Q: What chemical problem does this site on the TonB family protein from Bacteroidales bacterium pose?

A: A binder has to cover greasy helical surfaces and a set of strands where hydrophobic and polar side chains mix, while accommodating nearby charges and exposed backbone groups.

Q: The target sequence is: MFKKGLVVIIVGLLFNCGKDTWAQKLDTNYKSMNYPTKQISASYKGGMGAMILFIDENLQLPKKRGLKATILINININEEGSITNINILSGINKEVDKAIIEVIQKMPKWNPATVNGVAIPSEQVIGYNISY

The starting design, an 87-residue minibinder, is: SRVRNRLINRVVEIQDIFNRFENVLFNESPDLSDEDKDLIYQEWSDEYHRMLRRFVDAFRRDEDGDEVEREFRRLYRAFREAIDLLQ

In silico complex, binder last:
């Protein structure tokens, strides 16, 4: 019972963010939340931190004094976890944008998104801080 | 624009706190079963990805950022509170 209380509290924090009323679900039927309509988003294998490290370790830019910027990238990931499209939503310049695209193209396959265990194509957004 | 630059920065901020949340949930929450961790992760991952889509929509439509900023602050605060409770 107390373990389930913690789950209720943690998920209940999402109520103010527009999520469905989880407290009603947990009060009446905790296990109904495991019913078959489940969506799992695509993820980089090893987690978000591993993705950022991959970019850090593979991005090669000529050093330029004092430039700090954030690049915003949208990627499409297919049912096999392969990246099929890379769209720079907010870039910096041709040279930097090309460099980050090349790094993203080298990424290993992601875990694909699923609906009820079935892999589906999906989108992901990556924000990345560049200092060069 | 200042609104667009703020939205871009918010993407990185929500990414960073989601990464911290993920680490705390799976590595620093011994009182939870693996089943409960997966349930919590799925619900918070859903909200995280909803917020990312909201940022992209606002970015593409060049929206006034006030409502998106409020949505961000609510979710970011919720992540902070969840991390505190899980530790």
């Amino acid at each position: 019972m107390f373990k389930k209380g913690l789950v209720v509290i943690i998920v209940g924090l999402l109520f103010n963010c527009g999520k469905d009323t989880w407290a009603q679900k947990l009060d009446t039927n905790y296990k109904s939340m495991n019913y078959p309509t489940k969506q799992i988003s695509a993820s980089y294998k090893g987690g978000m931190g591993a993705m950022i490290l991959f970019i850090d370790e593979n991005l090669q830019l000529p050093k330029k004094r004092g430039l700090k910027a954030t690049i915003l990238i949208n990627i499409n990931i297919n049912e096999e976890g392969s990246i099929t499209n890379i769209n720079i939503l907010s870039g910096i310049n041709k040279e930097v944008d090309k460099a980050i695209i090349e790094v993203i193209q080298k990424m290993p396959k992601w875990n694909p998104a699923t609906v009820n265990g079935v892999a589906i194509p999906s989108e992901q957004v990556i924000g990345y801080n560049i200092s060069y | 624009s200042r609104v667009r630059n703020r939205l871009i920065n918010r993407v990185v901020e929500i990414q960073d706190i989601f990464n911290r949340f993920e680490n705390v949930l799976f590595n620093e929450s011994p009182d939870l079963s693996d089943e409960d961790k997966d349930l919590i992760y799925q619900e918070w991952s859903d909200e995280y990805h909803r917020m990312l889509r909201r940022f992209v929509d606002a970015f593409r439509r060049d929206e006034d950022g006030d409502e998106v900023e409020r949505e961000f602050r609510r979710l970011y605060r919720a992540f902070r509170e969840a991390i505190d409770l899980l530790q």

How do they fit together?

A: The structures and binding outcomes here are all computed predictions, not measurements. Binder helix 1 lies against the target's strands and its Met48, helix 3 meets the target's N-terminal helical region, and helix 2 reaches both. Each step alters the baseline, meaning the best binder so far.

Q: What does E47A do in helix 2?

A: Predicted affinity is about the same, so the baseline stays. Binder Glu47 rests on target Leu14 and forms a salt bridge with target Lys19. Alanine keeps only the leucine contact. The bridge seems dispensable, though a new one between binder Arg60 and target Glu123 may compensate.

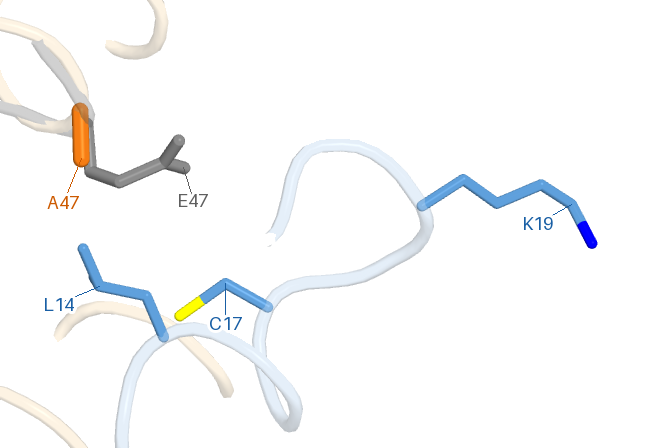
E47A is shown with the old side chain gray, the new one orange, and target Leu14, Cys17 and Lys19 blue. Only one of the repeated predictions is pictured each time, with dashes for its possible hydrogen bonds; the discussion ignores those that don't recur across predictions.

Q: And L39K, earlier in that helix?

A: It is predicted to be tolerated, without a gain, and is not kept. Leucine only grazes target Val7, and lysine only brushes target Val7 and Tyr30, so there is probably little to lose.

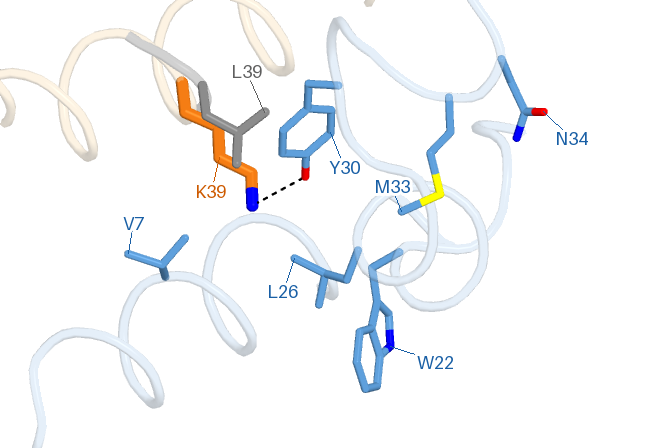
L39K is shown with target residues including Val7 and Tyr30.

Q: How does H49R fare in the middle of helix 2?

A: It ranks worse and is dropped. Binder His49 hydrogen-bonds to target Ser41 and Gln124, whereas arginine keeps only the Ser41 bond. The compact ring may fit between these polar partners better than a long, charged chain.

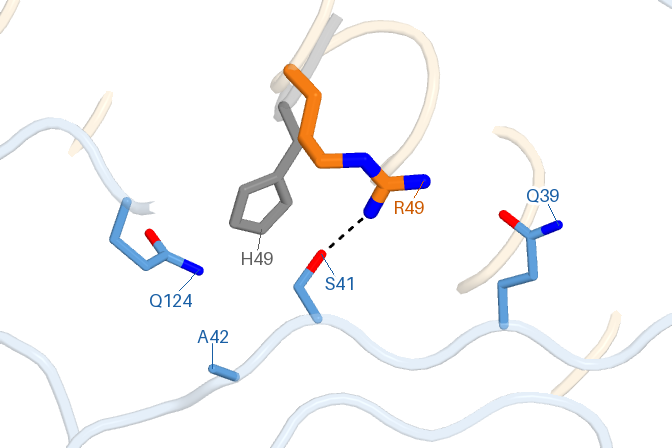
H49R appears with target Gln39, Ser41, Ala42 and Gln124.

Q: What about E22Q/L75Q, in helices 1 and 3?

A: Computed binding goes down, and neither is kept. Binder position 22 loses its light touch on target Gly47 and Met48, while glutamine at 75 still meets target Cys17, as leucine does. The bridge from binder Glu47 to target Lys19 also disappears. Either change could be responsible.

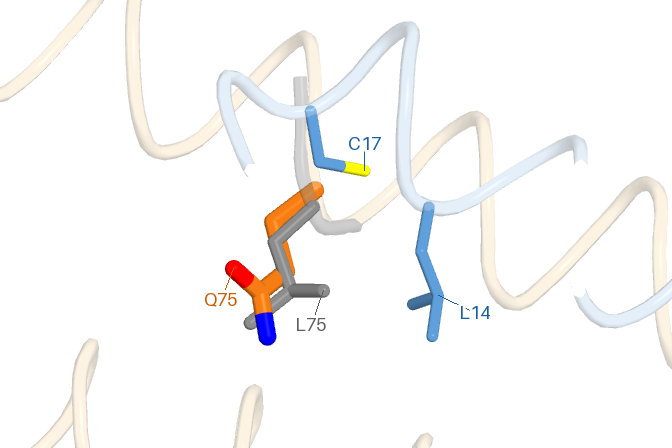
L75Q is drawn with target Leu14 and Cys17.

Q: What happens with D46L in helix 2?

A: Predicted affinity increases, making this the baseline. Binder Asp46 gives up a salt bridge with target Lys19, and leucine settles against target Gln39. Binder Glu22 and Leu52 also gain contacts with target Gly47 and Val125, respectively. The added packing plausibly outweighs the lost polar contacts, which include binder Glu47's bridge to the same lysine.

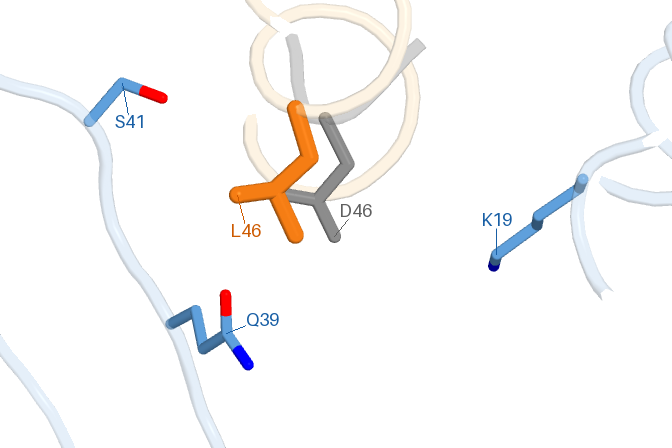
D46L is shown with target Lys19, Gln39 and Ser41.

Q: And F55L/V56A/R60E, farther along helix 2?

A: Together they bring a predicted gain, and all are carried forward. Binder position 55 has no lasting target contact either way. Alanine at 56 keeps target Val125 but releases target Leu89, which the new Glu60 now lies against. Binder Arg53 gains a hydrogen bond to target Asn74 and a salt bridge with target Glu123. Removing Arg60 may free that polar patch for Arg53, but no single change can be credited.

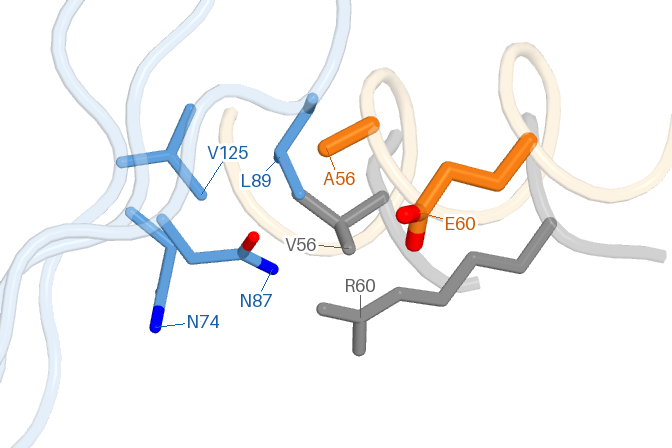
V56A/R60E appears with target Asn74, Asn87, Leu89 and Val125.

Q: What comes of E47D/H49R?

A: The pair is predicted to be damaging and is discarded. Aspartate preserves the contact with target Leu14, but arginine trades histidine's hydrogen bond and packing with target Gln124 for a contact with target Ser41. This echoes H49R alone, making arginine the likelier cause.

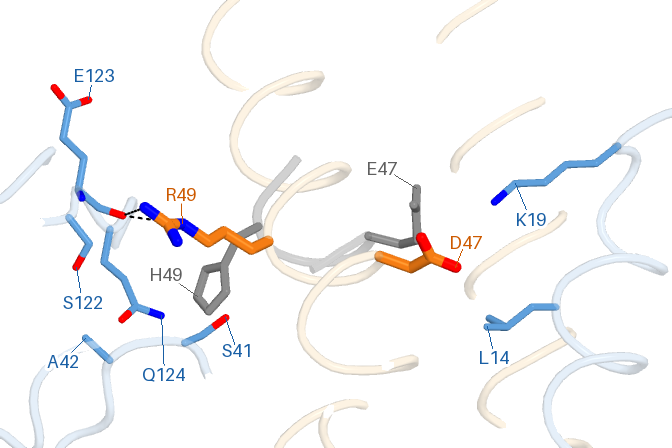
E47D/H49R is shown with target residues including Leu14, Ser41 and Gln124.

Q: How about R53H/A82N, in helices 2 and 3?

A: Predicted affinity decreases, so the baseline holds. Histidine lies along target Glu123, Gln124 and Val125 and bonds to the backbone, but loses arginine's salt bridge and its bond to target Asn74. Binder position 82 goes from grazing target Ile10 and Leu13 to meeting target Val8. The whole binder shifts as well, which makes the cause hard to assign.

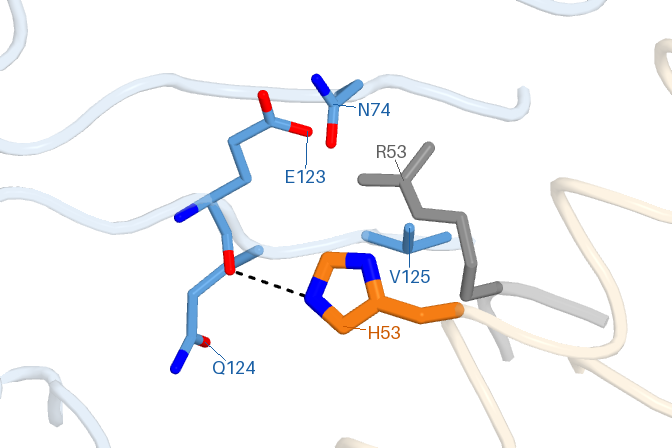
R53H is drawn with target Asn74, Glu123, Gln124 and Val125.

Q: What does E47D/F59V/E60K do in helix 2?

A: It ranks about level and is not adopted. Binder Asp47 still meets target Leu14. Valine at 59 keeps phenylalanine's contact with target Leu72 but not Ser90, and lysine at 60 lets go of target Leu89. New contacts, including a hydrogen bond from binder Arg4 to target Ser90, may offset these losses.

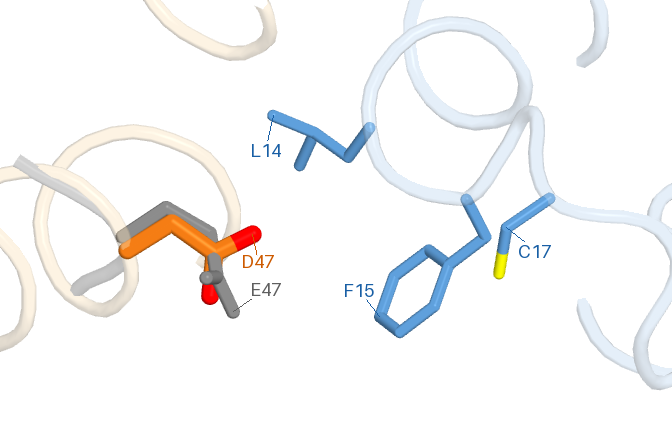
E47D appears with target Leu14, Phe15 and Cys17.

Q: And L39F/H49N/F59M, in the same helix?

A: That step is a predicted loss and is set aside. Binder position 39 moves from target Tyr30 to Val7 and Val11. Asparagine at 49 hydrogen-bonds to target Ser41 and Gln124 but lacks histidine's packing, while methionine at 59 keeps target Leu72 and loses Ser90. Hydrogen bonds alone may not replace the histidine ring, though the effects cannot be separated.

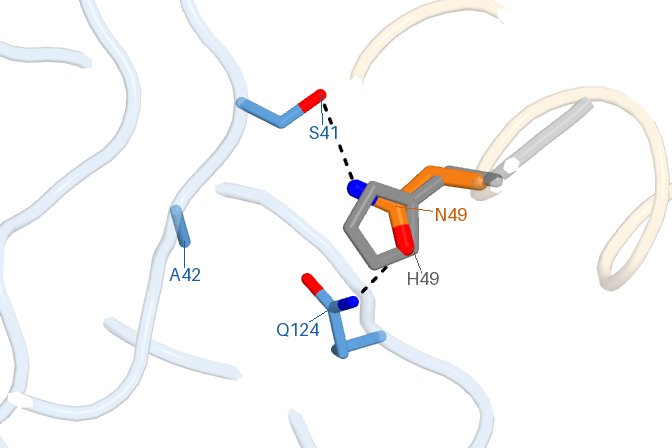
H49N is shown with target Ser41, Ala42 and Gln124.

Q: Where does F18L/D36N/R53L, across helices 1 and 2, land?

A: It ranks worse than the baseline, which stays. Binder positions 18 and 36 keep their respective contacts with target Met48 and Val7. Leucine at 53, however, cannot make arginine's polar links to target Asn74 and Glu123. That is the most visible loss, although the other changes may contribute.

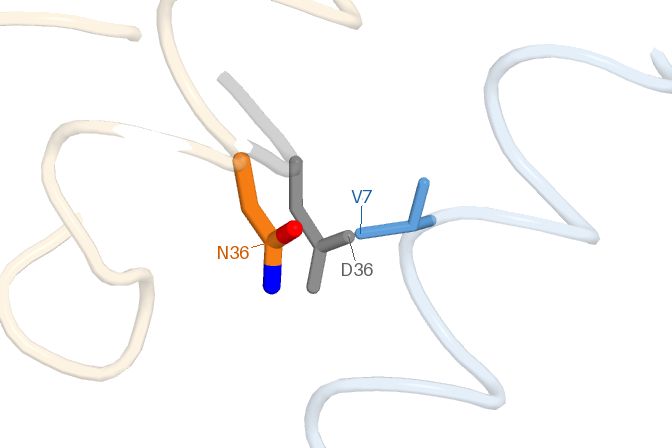
D36N is drawn with target Val7.

Q: What about E22I alone?

A: Computed binding goes down, so glutamate remains. In this baseline, binder Glu22 sits against target Gly47 and hydrogen-bonds to the backbone of target Met48. Isoleucine makes no persistent contact, suggesting that this spot suits a side chain able to accept a bond from a backbone amide.

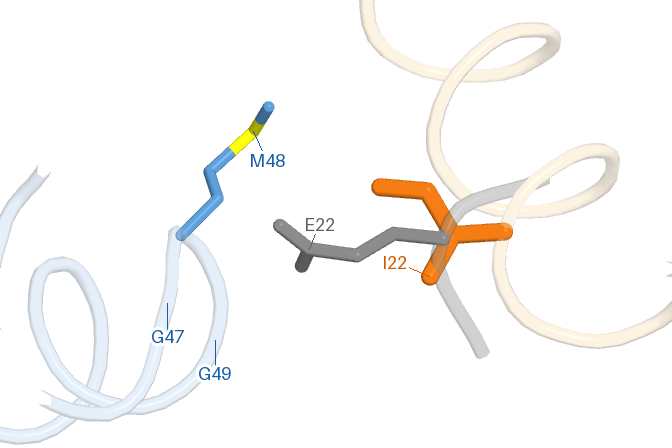
E22I appears with target Gly47, Met48 and Gly49.

Q: How does L39F/L46P turn out?

A: Predicted affinity decreases, and both leucines stay. Phenylalanine adds target Val7, Val11 and Met33 to the existing Tyr30 contact, but proline hardly reaches target Gln39, the partner of binder Leu46. Proline also lacks the amide hydrogen a helix relies on, so it may disturb helix 2. Neither change is isolated here.

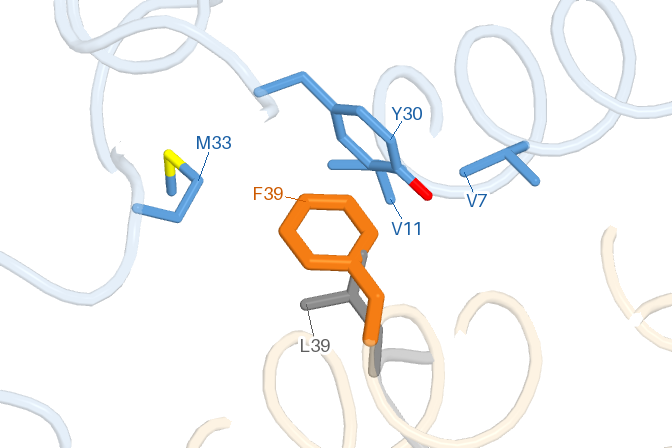
L39F is shown with target Val7, Val11, Tyr30 and Met33.

Q: And E43L in helix 2?

A: Computed binding is essentially unchanged, as is the baseline. Leucine keeps glutamate's contact with target Val11 and forfeits its salt bridge with target Lys25. That bridge may be worth little, or new contacts from binder Gln42 to target Lys38 and Gln39 may balance it.

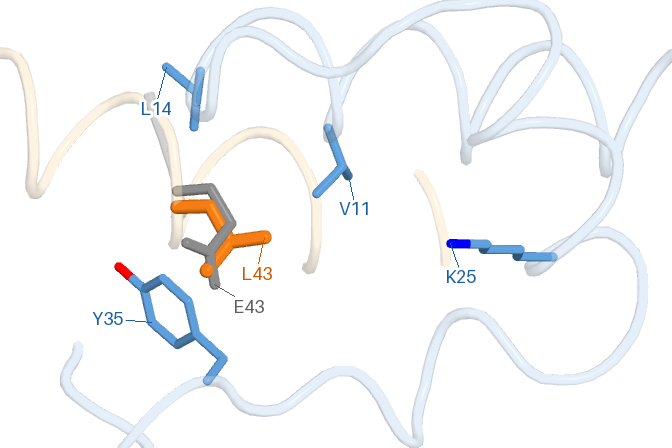
E43L is drawn with target Val11, Leu14, Lys25 and Tyr35.

Q: What follows from F59H/A78S, in helices 2 and 3?

A: A predicted loss, so neither is retained. Binder Phe59 rests on target Leu72 and Ser90, which histidine only skims. Serine at 78 turns a faint contact with target Leu13 into a hydrogen bond to its backbone. The more polar ring at 59 may suit the leucine poorly, though serine could share the blame.

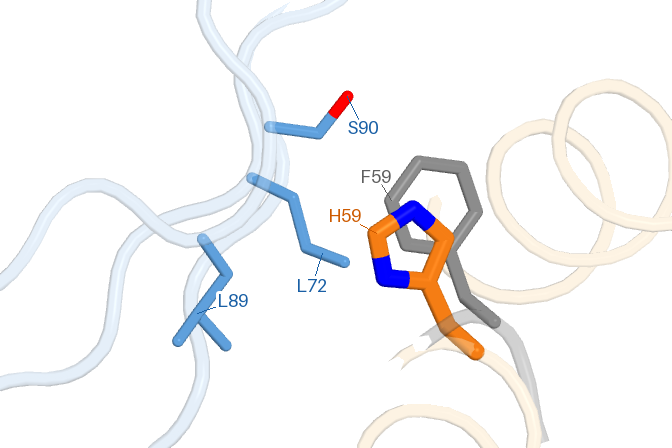
F59H appears with target Leu72, Leu89 and Ser90.

Q: What about V12M/Q42D, in helices 1 and 2?

A: Computed binding goes up, and the pair joins the baseline. Binder Val12 touches target Thr70, while methionine also reaches target Gly127, Tyr128 and Asn129. Position 42 meets target Ile40 either way, and binder Tyr48 regains target Met48. Methionine's long, flexible chain spreading over the strands is a plausible reason, but aspartate's share is unknown.

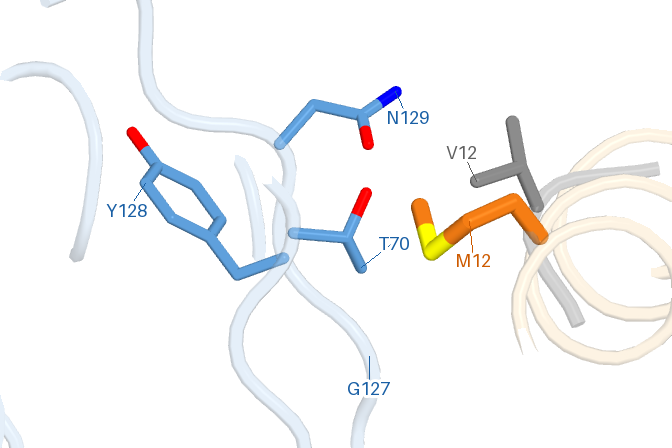
V12M is shown with target Thr70, Gly127, Tyr128 and Asn129.

Q: How does D31K fare in the loop after helix 1?

A: It is predicted to be tolerated but brings no advantage, so aspartate stays. The backbone hydrogen bond between binder Asp31 and target Lys3 gives way to a glancing contact. Neither that bond nor the charge appears decisive.

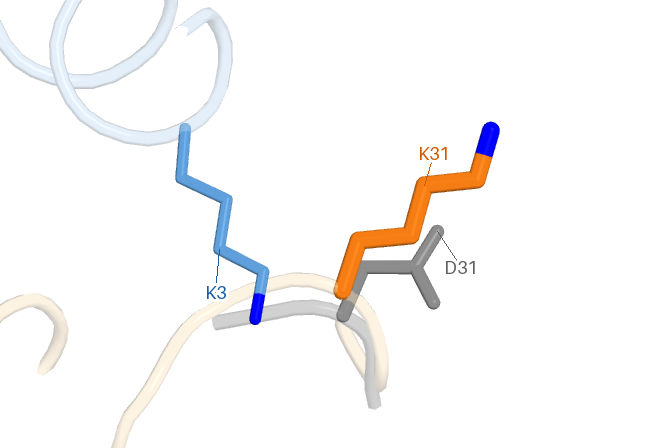
D31K is drawn with target Lys3.

Q: And I40E/L75E/R77H, in helices 2 and 3?

A: The design ranks about the same, and the baseline stands. Glutamate at 40 keeps target Val7 but loses Ile10. Binder position 75 loses a faint touch on target Leu14, and 77 has no stable partner either way. Binder Trp44 also loses its bond to the backbone of target Ile10 and its contact with target Leu13. The contacts do not explain why this costs so little.

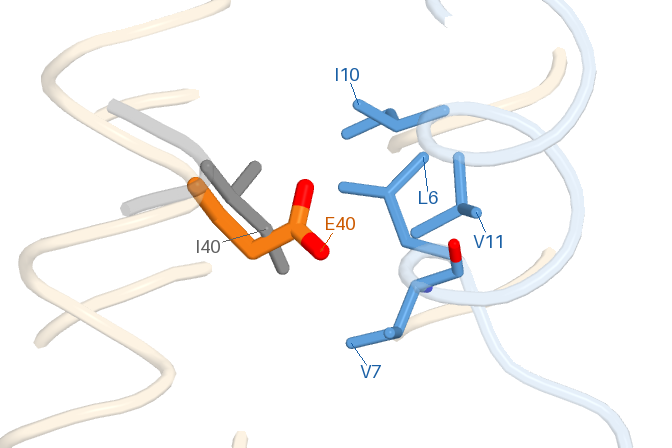
I40E appears with target Leu6, Val7, Ile10 and Val11.

Q: Which design ranks best overall?

A: The one carrying V12M/Q42D/D46L/F55L/V56A/R60E. It ranks far better than the start, and its interface is predicted with confidence.

Its sequence is: SRVRNRLINRVMEIQDIFNRFENVLFNESPDLSDEDKDLIYDEWSLEYHRMLRRLADAFERDEDGDEVEREFRRLYRAFREAIDLLQ

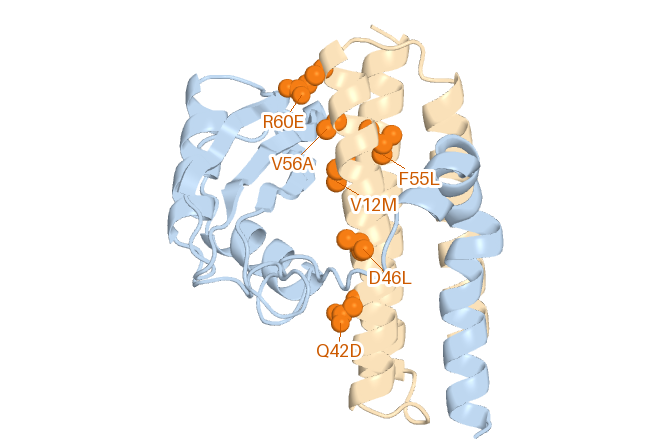
The whole complex shows the target in pale blue, the binder in pale orange, and side chains that differ from the start as orange spheres.

Q: What does this target want from a binder?

A: The predictions favor broad hydrophobic coverage with a few well-placed polar groups. Binder Ile8, Val11, Met12, Leu52, Ala56 and Phe59 cover the target's strands. Binder Gln15, Phe18, Asn19 and Tyr48 surround target Met48, while binder Ile40, Trp44, Leu85 and Leu86 gather around target Ile10. Many of these are never varied, so their roles rest on the modelled structure.

The clearest predicted preferences in the binder are leucine over aspartate at 46, beside target Gln39; histidine over arginine at 49, beside target Gln124; and glutamate over isoleucine at 22, at the backbone of target Met48. Combined steps suggest, less firmly, a long nonpolar chain at 12, a hydrophobic one at 59, and arginine at 53 to engage target Asn74 and Glu123.

The predictions argue against giving up the polar contacts at binder positions 22, 49 and 53, and probably against proline within helix 2. Phenylalanine at 39 adds contacts but appears only in combinations that rank worse. Salt bridges to target Lys19 and Lys25 look optional, so the value of a charged pair seems to depend on where it sits.